The target was an NADPH-dependent FMN reductase-like domain-containing protein from Bacteroidota. Its site consisted mainly of helices and adjoining loops, where nonpolar side chains lay among acidic ones. The binder was a helical minibinder of 75 residues. Nothing was measured in a laboratory: all structures were computed, and each effect was judged from the predicted interface.

Target sequence, possibly one domain of the protein: MITVISGTNRKGSECLNFAKLYADLLQKHTEEEVKLLALEQIPHDWFHAAMYSEQSPSVAALQDEYVLPADKMVFVMPEYNGSYPGSVKLFIDACSVREYSRNFQNKKAALVGIASGRAGNLRGMDHLTGVLNYLGMTVMPNKLPISSIFKLKNGNGEIADADTLKVMEAHAREFVGY

Starting binder, the initial running best: SDDAPDNPEVKAEVDKVARETLKALKEELGMSEYMLRVMRGYFKRQRKRVKTEKELRKLKRSARRFLEERREQAR

Predicted structure:
């Protein structure tokens, strides 16, 4: 199973649109189940003083469905403060209190950075690579920066830039075989 | 480990906790259909895992705390 993670808790982010598109492109090239986890849909009950000893049922439920059964993960992430969103790190930490060695260890990851600016979240993808490597993940070296994302939409708000679609599909195909 | 034999009374109580919790999440707290589906899966797994009265009491406490925290955030 491959899990695509829309890596922000911000409602209305373009990140979800890119994550949905990436999940659709993956599914075209594999018979494996592809699932989408949107961090914007996580209840906010998992950030509290006892979170490292008393995992919330909502986090346990998401971990059981999207993390434990996955053999590959894709992190689609906007650039916040020159890095990946804090909600991504917080979700990783919330999962780590249970089934630690079954969450990420010996699994594969691909990273897609999105940004309104020119850098495409290159630094954020590099920072997250360090975290995922520590957890025992192998991260595909071909990291995909998508820059100037508001220029990539048509009049209906859809991601319709032909070059962007082509690059995303090639990246998804590479990860299926990775 | 689930080596303990099934207890029909414990299973019935797990089903009751699941129905009451999911109803409150949907009707009182307005949880999205996405998360309700995820939470149904959680309770389905708890039904398989929970074998003893001790495990049932832990599940009841966990479900009660979960609802209380959600209610506080909704204020």
């Amino acid at each position: 199973m491959i899990t695509v993670i829309s890596g922000t808790n911000r409602k209305g982010s373009e990140c979800l649109n890119f994550a949905k598109l990436y999940a659709d492109l993956l599914q075209k090239h594999t018979e494996e189940e592809v699932k989408l986890l949107a961090l914007e849909q996580i209840p906010h009950d998992w950030f509290h003083a006892a979170m490292y000893s008393e995992q919330s049922p909502s986090v346990a439920a998401l971990q059981d469905e999207y993390v434990l059964p996955a053999d590959k993960m894709v992190f689609v992430m906007p650039e916040y403060n020159g890095s990946y969103p804090g909600s991504v790190k917080l979700f990783i930490d919330a999962c780590s209190v249970r089934e630690y060695s079954r969450n990420f260890q010996n699994k594969k990851a691909a990273l897609v950075g999105i940004a309104s600016g020119r850098a495409g979240n290159l630094r954020g993808m590099d920072h997250l690579t360090g975290v995922l490597n520590y957890l025992g993940m192998t991260v595909m070296p071909n990291k995909l920066p998508i820059s100037s994302i508001f220029k990539l939409k048509n009049g209906n708000g859809e991601i319709a830039d032909a070059d962007t679609l082509k690059v995303m599909e090639a990246h998804a195909r590479e990860f299926v075989g990775y | 480990s689930d080596d303990a034999p099934d207890n029909p009374e414990v299973k019935a109580e797990v089903d009751k906790v699941a129905r009451e919790t999911l109803k409150a999440l949907k009707e009182e707290l307005g949880m999205s259909e996405y998360m309700l589906r995820v939470m149904r899966g959680y309770f389905k797994r708890q039904r398989k895992r929970v074998k003893t009265e001790k495990e049932l009491r832990k599940l009841k406490r966990s479900a009660r705390r979960f609802l209380e925290e959600r209610r506080e955030q909704a204020r």

Once R45H/F66H was introduced in step 1, the predicted interaction weakened. Binder Arg45, on helix 2, had formed a salt bridge with target Asp64 and a hydrogen bond to the Ala61 backbone. Binder Phe66, on helix 3, had rested against target Asp45, Pro57 and Ser58. The variant could not be placed reliably. Histidine is shorter than arginine and more polar than phenylalanine, so either replacement may have been responsible.

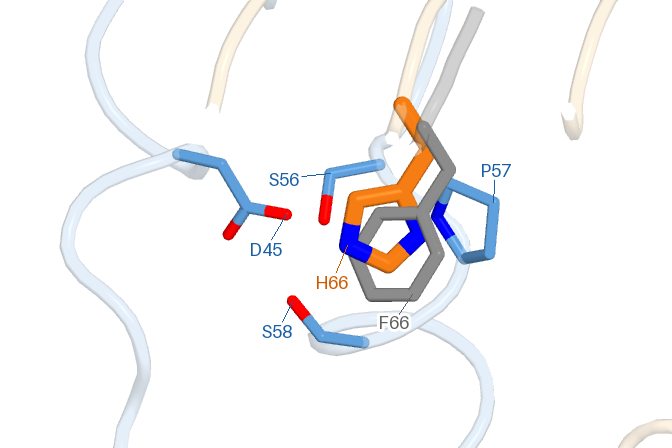
F66H is shown with target Asp45, Ser56, Pro57 and Ser58, with the old side chain gray, the new one orange and target residues blue. The close-ups each come from a single predicted structure, whose polar contacts are dashed; the discussion ignores those that don't recur across predictions.

In the presence of Y34E, in step 2, modelled binding appeared diminished. Binder Tyr34, on helix 2, had lain against target Gln41 and Tyr66 and hydrogen-bonded to the latter. The glutamate's position was uncertain, but a charged group was probably a poor substitute for the ring's broad surface.

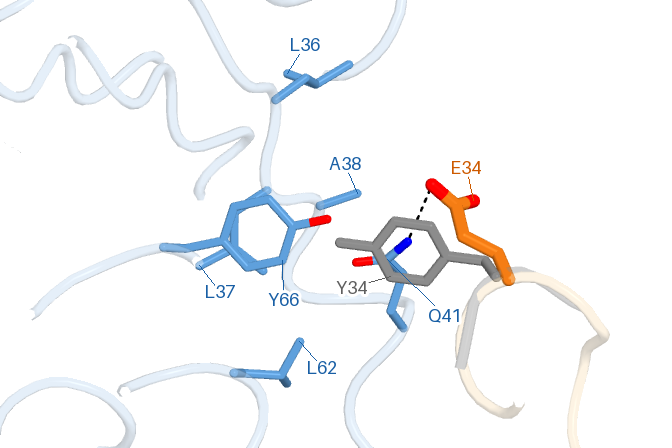
Y34E is shown with target Gln41, Leu62 and Tyr66.

The Q73L variant of step 3 was predicted to engage the target about as strongly as the running best did, and was not kept. Binder Gln73, on helix 3, had touched target His44 and Asp45 and hydrogen-bonded to the His44 backbone. Leucine retained only the Asp45 contact, while binder Arg70 gained a salt bridge to that residue and binder Arg65 settled against target Glu54. The hydrogen bond seemed dispensable, or was offset by these gains.

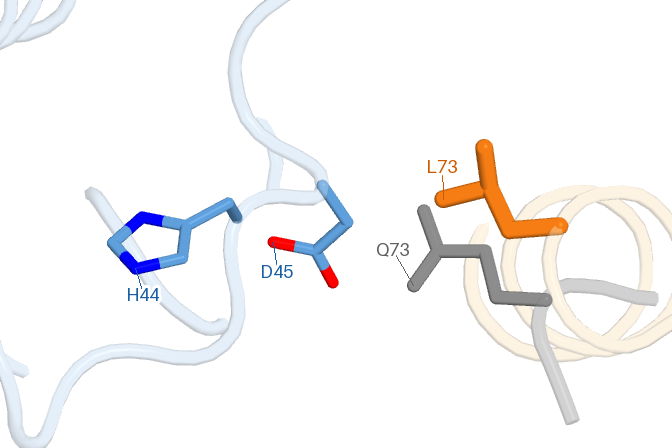
Q73L is shown beside target His44 and Asp45.

Once V38K/Y42L was introduced in step 4, the computed interaction weakened sharply. On helix 2, binder Val38 had covered target Ala61 and Leu62, and binder Tyr42 had covered target Pro57, Ala60 and Ala61. No dependable arrangement emerged for the variant. Burying a charge on this nonpolar patch and removing a ring from it could both have been costly.

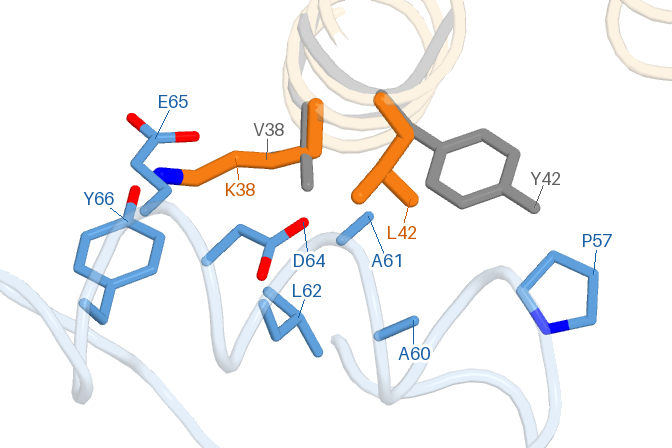
V38K/Y42L is laid onto the earlier design's pose, near target Pro57, Ala60, Ala61 and Leu62.

With M35T present in step 5, predicted binding appeared greatly diminished. Binder Met35, on helix 2, had reached target Gln41, Pro43 and Leu62. The variant's placement was unresolved, but threonine, being short, branched and polar, presumably could not span these residues.

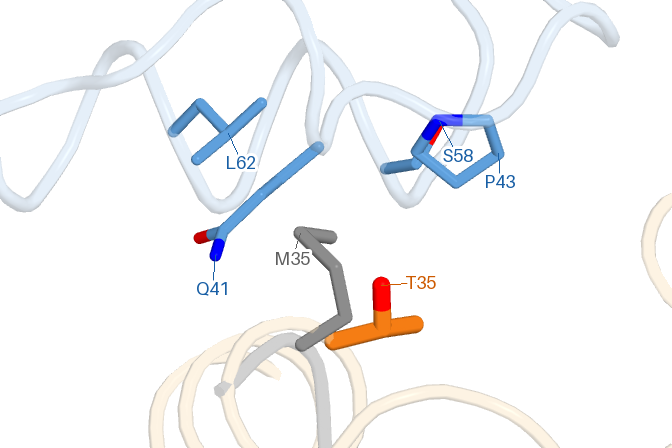
M35T is laid onto the earlier design's pose, among target Gln41, Pro43, Ser58 and Leu62.

The R37H variant of step 6 was expected to engage the target less strongly than the running best did. Binder Arg37, on helix 2, had made a salt bridge with target Glu65 and a hydrogen bond to target Tyr66. Histidine's contacts could not be assigned, though it likely lacked the reach and steady positive charge to do the same.

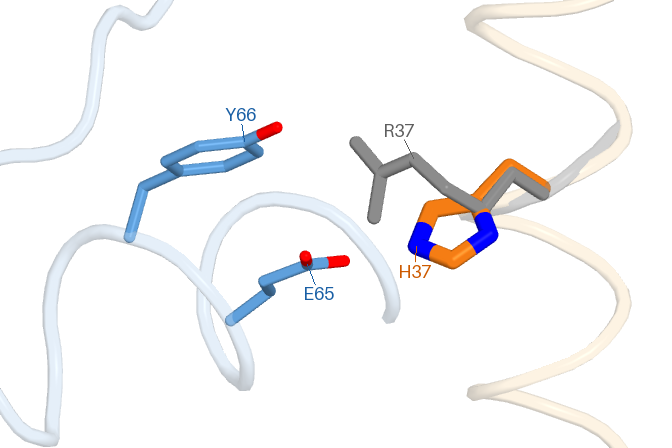
R37H is shown with target Glu65 and Tyr66.

Once M39W was introduced in step 7, the modelled interaction weakened greatly. Binder Met39, on helix 2, had fitted against target Pro57 and Ser58. The variant yielded no trustworthy complex, perhaps because a rigid indole could not fit the space occupied by a slender, flexible chain.

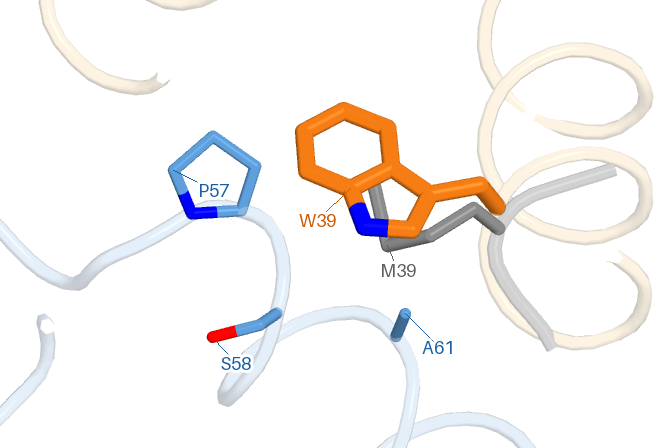
M39W is laid onto the earlier design's pose, beside target Pro57, Ser58 and Ala61.

In the presence of F66W, in step 8, predicted binding appeared enhanced, and this variant became the running best. Binder Trp66 preserved the phenylalanine's contacts with target Asp45, Pro57 and Ser58 and added a hydrogen bond to Asp45. Binder Glu69 also no longer lay close to the like charge of that aspartate. The indole probably suited these loops because it combines a flat packing face with a hydrogen-bond donor.

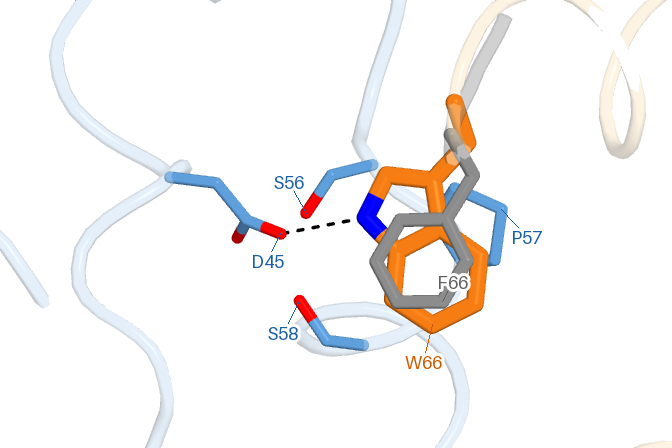
F66W is shown with target Asp45, Ser56, Pro57 and Ser58.

The M35I/E53K variant of step 9 was predicted to engage the target far less strongly than the running best did. In that design, binder Met35 touched target Ile42, Pro43 and Leu62, whereas binder Glu53, on helix 3, made no consistent contact. The variant could not be positioned with confidence. Loss of methionine's reach was the likelier cause, although an effect of the charge reversal could not be excluded.

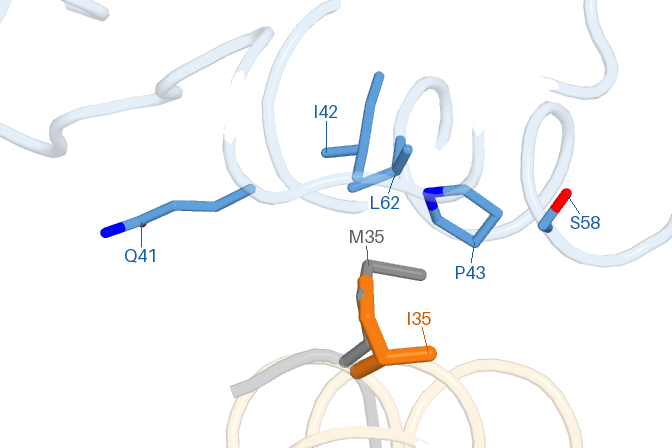
M35I is shown among target Ile42, Pro43 and Leu62.

Once M35Y was introduced in step 10, the computed interaction weakened severely. The contacts of binder Met35 with target Ile42, Pro43 and Leu62 gave way to an uncertain arrangement. Since a large ring had now fared poorly, as had shorter branched side chains, the position seemed to depend on methionine's shape and flexibility.

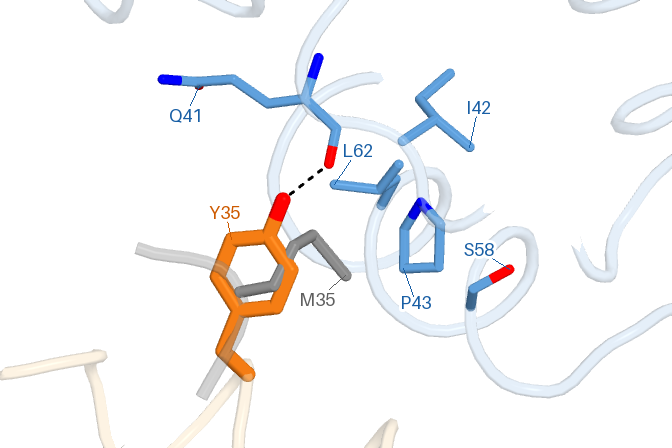
M35Y is shown with target Ile42, Pro43, Ser58 and Leu62.

The Y42W/R70L variant of step 11 was modelled as engaging the target about as strongly as the running best did, and was set aside. Binder Trp42 covered target Pro57, Ala60 and Ala61, as tyrosine had. On helix 3, binder Leu70 touched target Asp45 but lacked the arginine's salt bridge to it and its contact with target Pro43. Binder Arg45 also lost its packing against target Asp64. Either both replacements were tolerated or their effects cancelled.

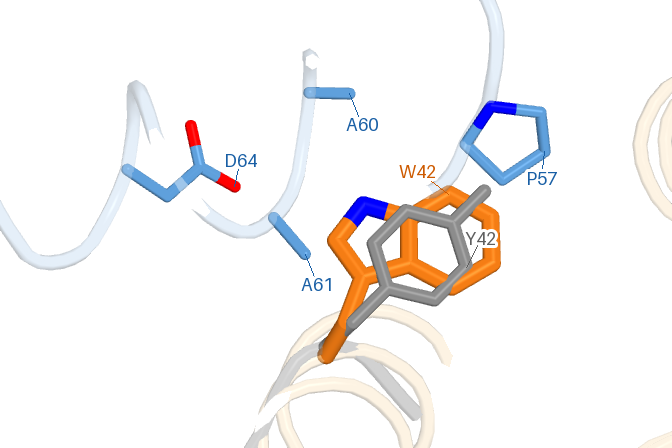
Y42W is shown with target Pro57, Ala60, Ala61 and Asp64.

With M39T present in step 12, predicted binding appeared much diminished. Binder Met39 had contacted target Pro57, Ser58 and Ala61, and no reliable placement was found with threonine. Together with M39W, this suggested a closely fitted space that threonine underfilled and tryptophan crowded.

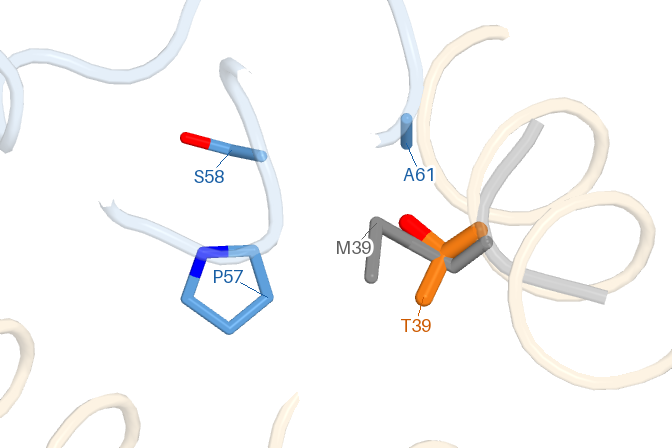
M39T is shown beside target Pro57, Ser58 and Ala61.

The R37N variant of step 13 was computed to engage the target less strongly than the running best did. Binder Asn37 made no lasting contact, so the salt bridge to target Glu65 and the hydrogen bond to target Tyr66 were gone. A new contact between binder Met35 and target Ser58 evidently did not compensate. As with histidine, the result pointed to a need for length and positive charge.

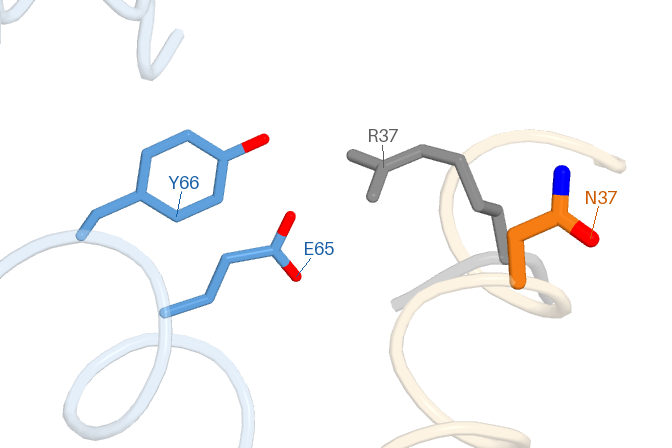
R37N is shown with target Glu65 and Tyr66.

Once R49K/W66Q was introduced in step 14, the predicted interaction weakened. Binder Arg49, on helix 2, had lain near the like charge of target Arg98, while lysine had no regular partner. Binder Gln66 still hydrogen-bonded to target Asp45 and touched Asp45 and Pro57, but lost Ser58. Binder Met31, Glu69 and Gln73 gained contacts with target Pro43, His44's neighbor in the loop His48, and His44 itself, respectively. The hydrogen bond may have been insufficient without the ring, although neither replacement was tested alone.

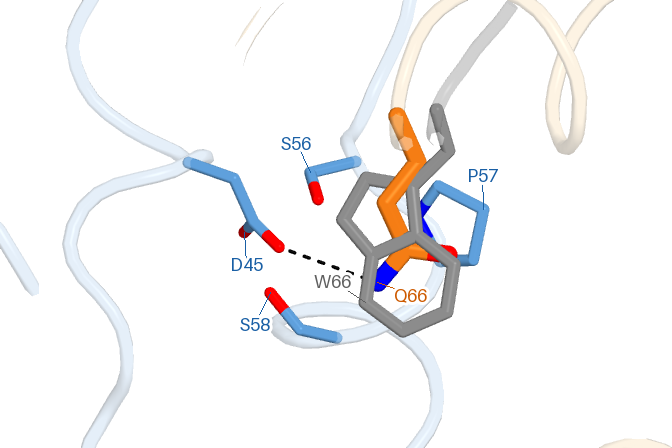
W66Q is shown with target Asp45, Ser56, Pro57 and Ser58.

In the presence of M35T, tried in step 15 on the binder carrying Trp66, modelled binding again appeared greatly diminished. Binder Met35 had bridged target Ile42, Pro43 and Leu62, and the threonine variant had no well-defined placement. The gain on helix 3 apparently had not relieved the dependence on this methionine.

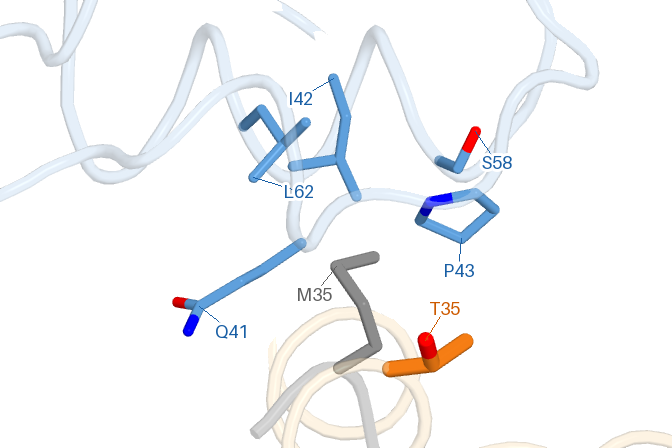
M35T is shown among target Ile42, Pro43 and Leu62.

The Y42L/W66Y variant of step 16 was predicted to engage the target far less strongly than the running best did. Binder Tyr42 and Trp66 had both leaned on target Pro57, with the tryptophan also hydrogen-bonding to target Asp45. The new contacts could not be established. Both variants containing Y42L had fared very poorly, which hinted that a ring mattered there, but each carried a second replacement.

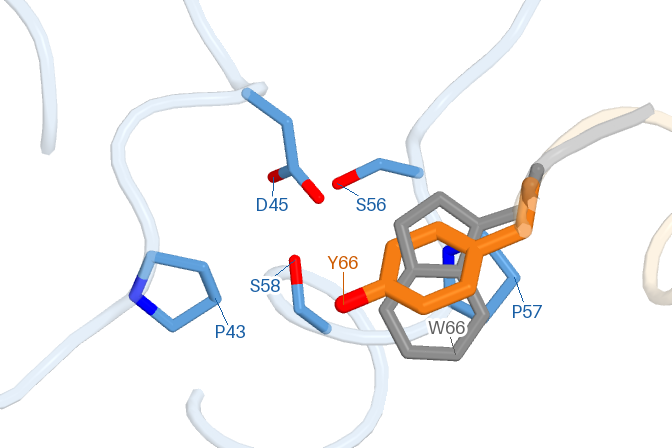
W66Y is laid onto the earlier design's pose, near target Pro43, Asp45, Pro57 and Ser58.

Once Y34F/E69R was introduced in step 17, the computed interaction strengthened, and both replacements joined the running best. Binder Phe34 gave up the hydrogen bond to target Tyr66 but nestled against Gln41, Leu62 and Tyr66. On helix 3, where binder Glu69 had lacked a steady partner, Arg69 lay against target His48, formed a salt bridge with Glu54 and hydrogen-bonded to Ser56. Binder Met35 and Arg65 also gained packing against target Ser58 and Glu54, respectively. Closer nonpolar contact and better charge pairing were both plausible contributors, and their shares could not be separated.

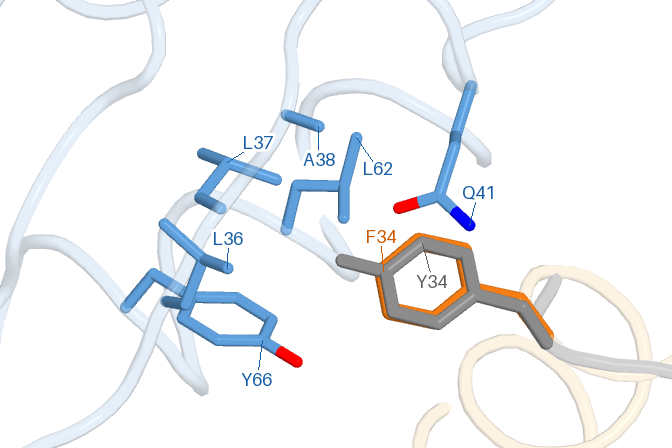
Y34F is shown with target Gln41, Leu62 and Tyr66.

With A63I present in step 18, predicted binding appeared enhanced, and the replacement was kept. Binder Ala63, on helix 3, had made no persistent contact, whereas isoleucine reached target Pro57. Binder Trp66 also gained contact with target Ser56. The added nonpolar surface seemingly outweighed the losses elsewhere: binder Met39 and Arg70 no longer touched target Ala61 and Pro43, respectively, and binder Gln73 lost its hydrogen bond to the target His44 backbone.

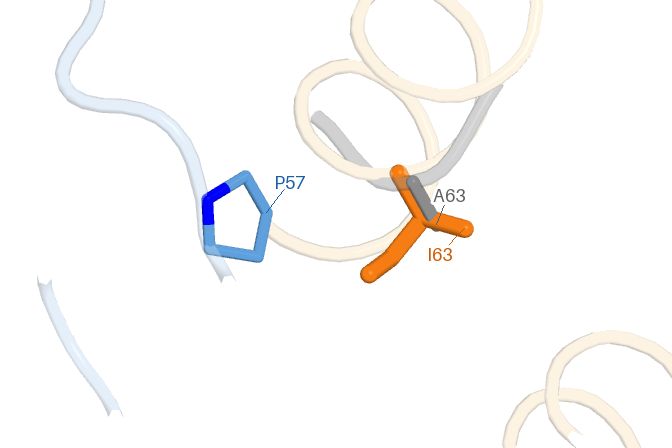
A63I is shown beside target Pro57.

The best design overall carried Y34F/A63I/F66W/E69R. It was predicted to bind far better than the starting binder, and its interface was modelled with confidence.

Its sequence was: SDDAPDNPEVKAEVDKVARETLKALKEELGMSEFMLRVMRGYFKRQRKRVKTEKELRKLKRSIRRWLERRREQAR

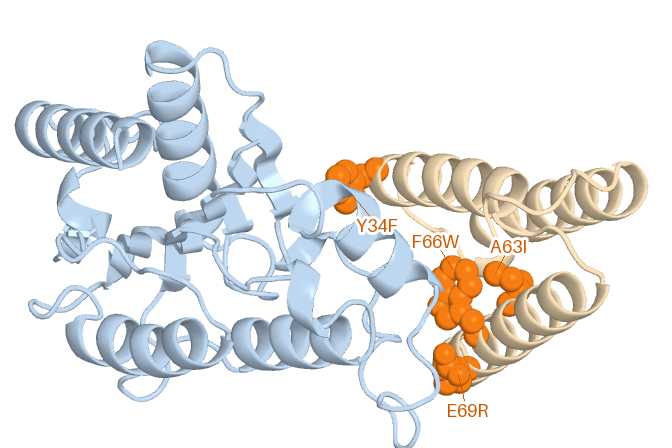
The whole final complex is shown with the target pale blue, the binder pale orange and side chains that differ from the start as orange spheres.

Taken together, the predictions favored a closely fitted nonpolar core over target Pro43, Pro57, Ser58, Ala61 and Leu62. Binder Met35 and Met39 appeared central, since every variant that altered either fared far worse. Binder position 66 did best with tryptophan, which supplied both a ring and a hydrogen bond to target Asp45, and position 63 with an isoleucine that reached target Pro57. Aromatic side chains were favored at binder positions 34 and 42 and valine at 38, although the evidence for 38 and 42 came only from paired replacements.

Around this core, the predictions favored long, positive side chains facing the target's acidic residues, most clearly binder Arg37 at target Glu65, and less certainly binder Arg45 at target Asp64 and binder Arg69 at target Glu54. Binder positions 70 and 73 seemed more permissive. The changes to avoid, as modelled, were branched or bulky substitutes for the two methionines, shorter side chains in place of Arg37, a negative charge at position 34 and, more tentatively, a charge at position 38 or smaller side chains at positions 42 and 66.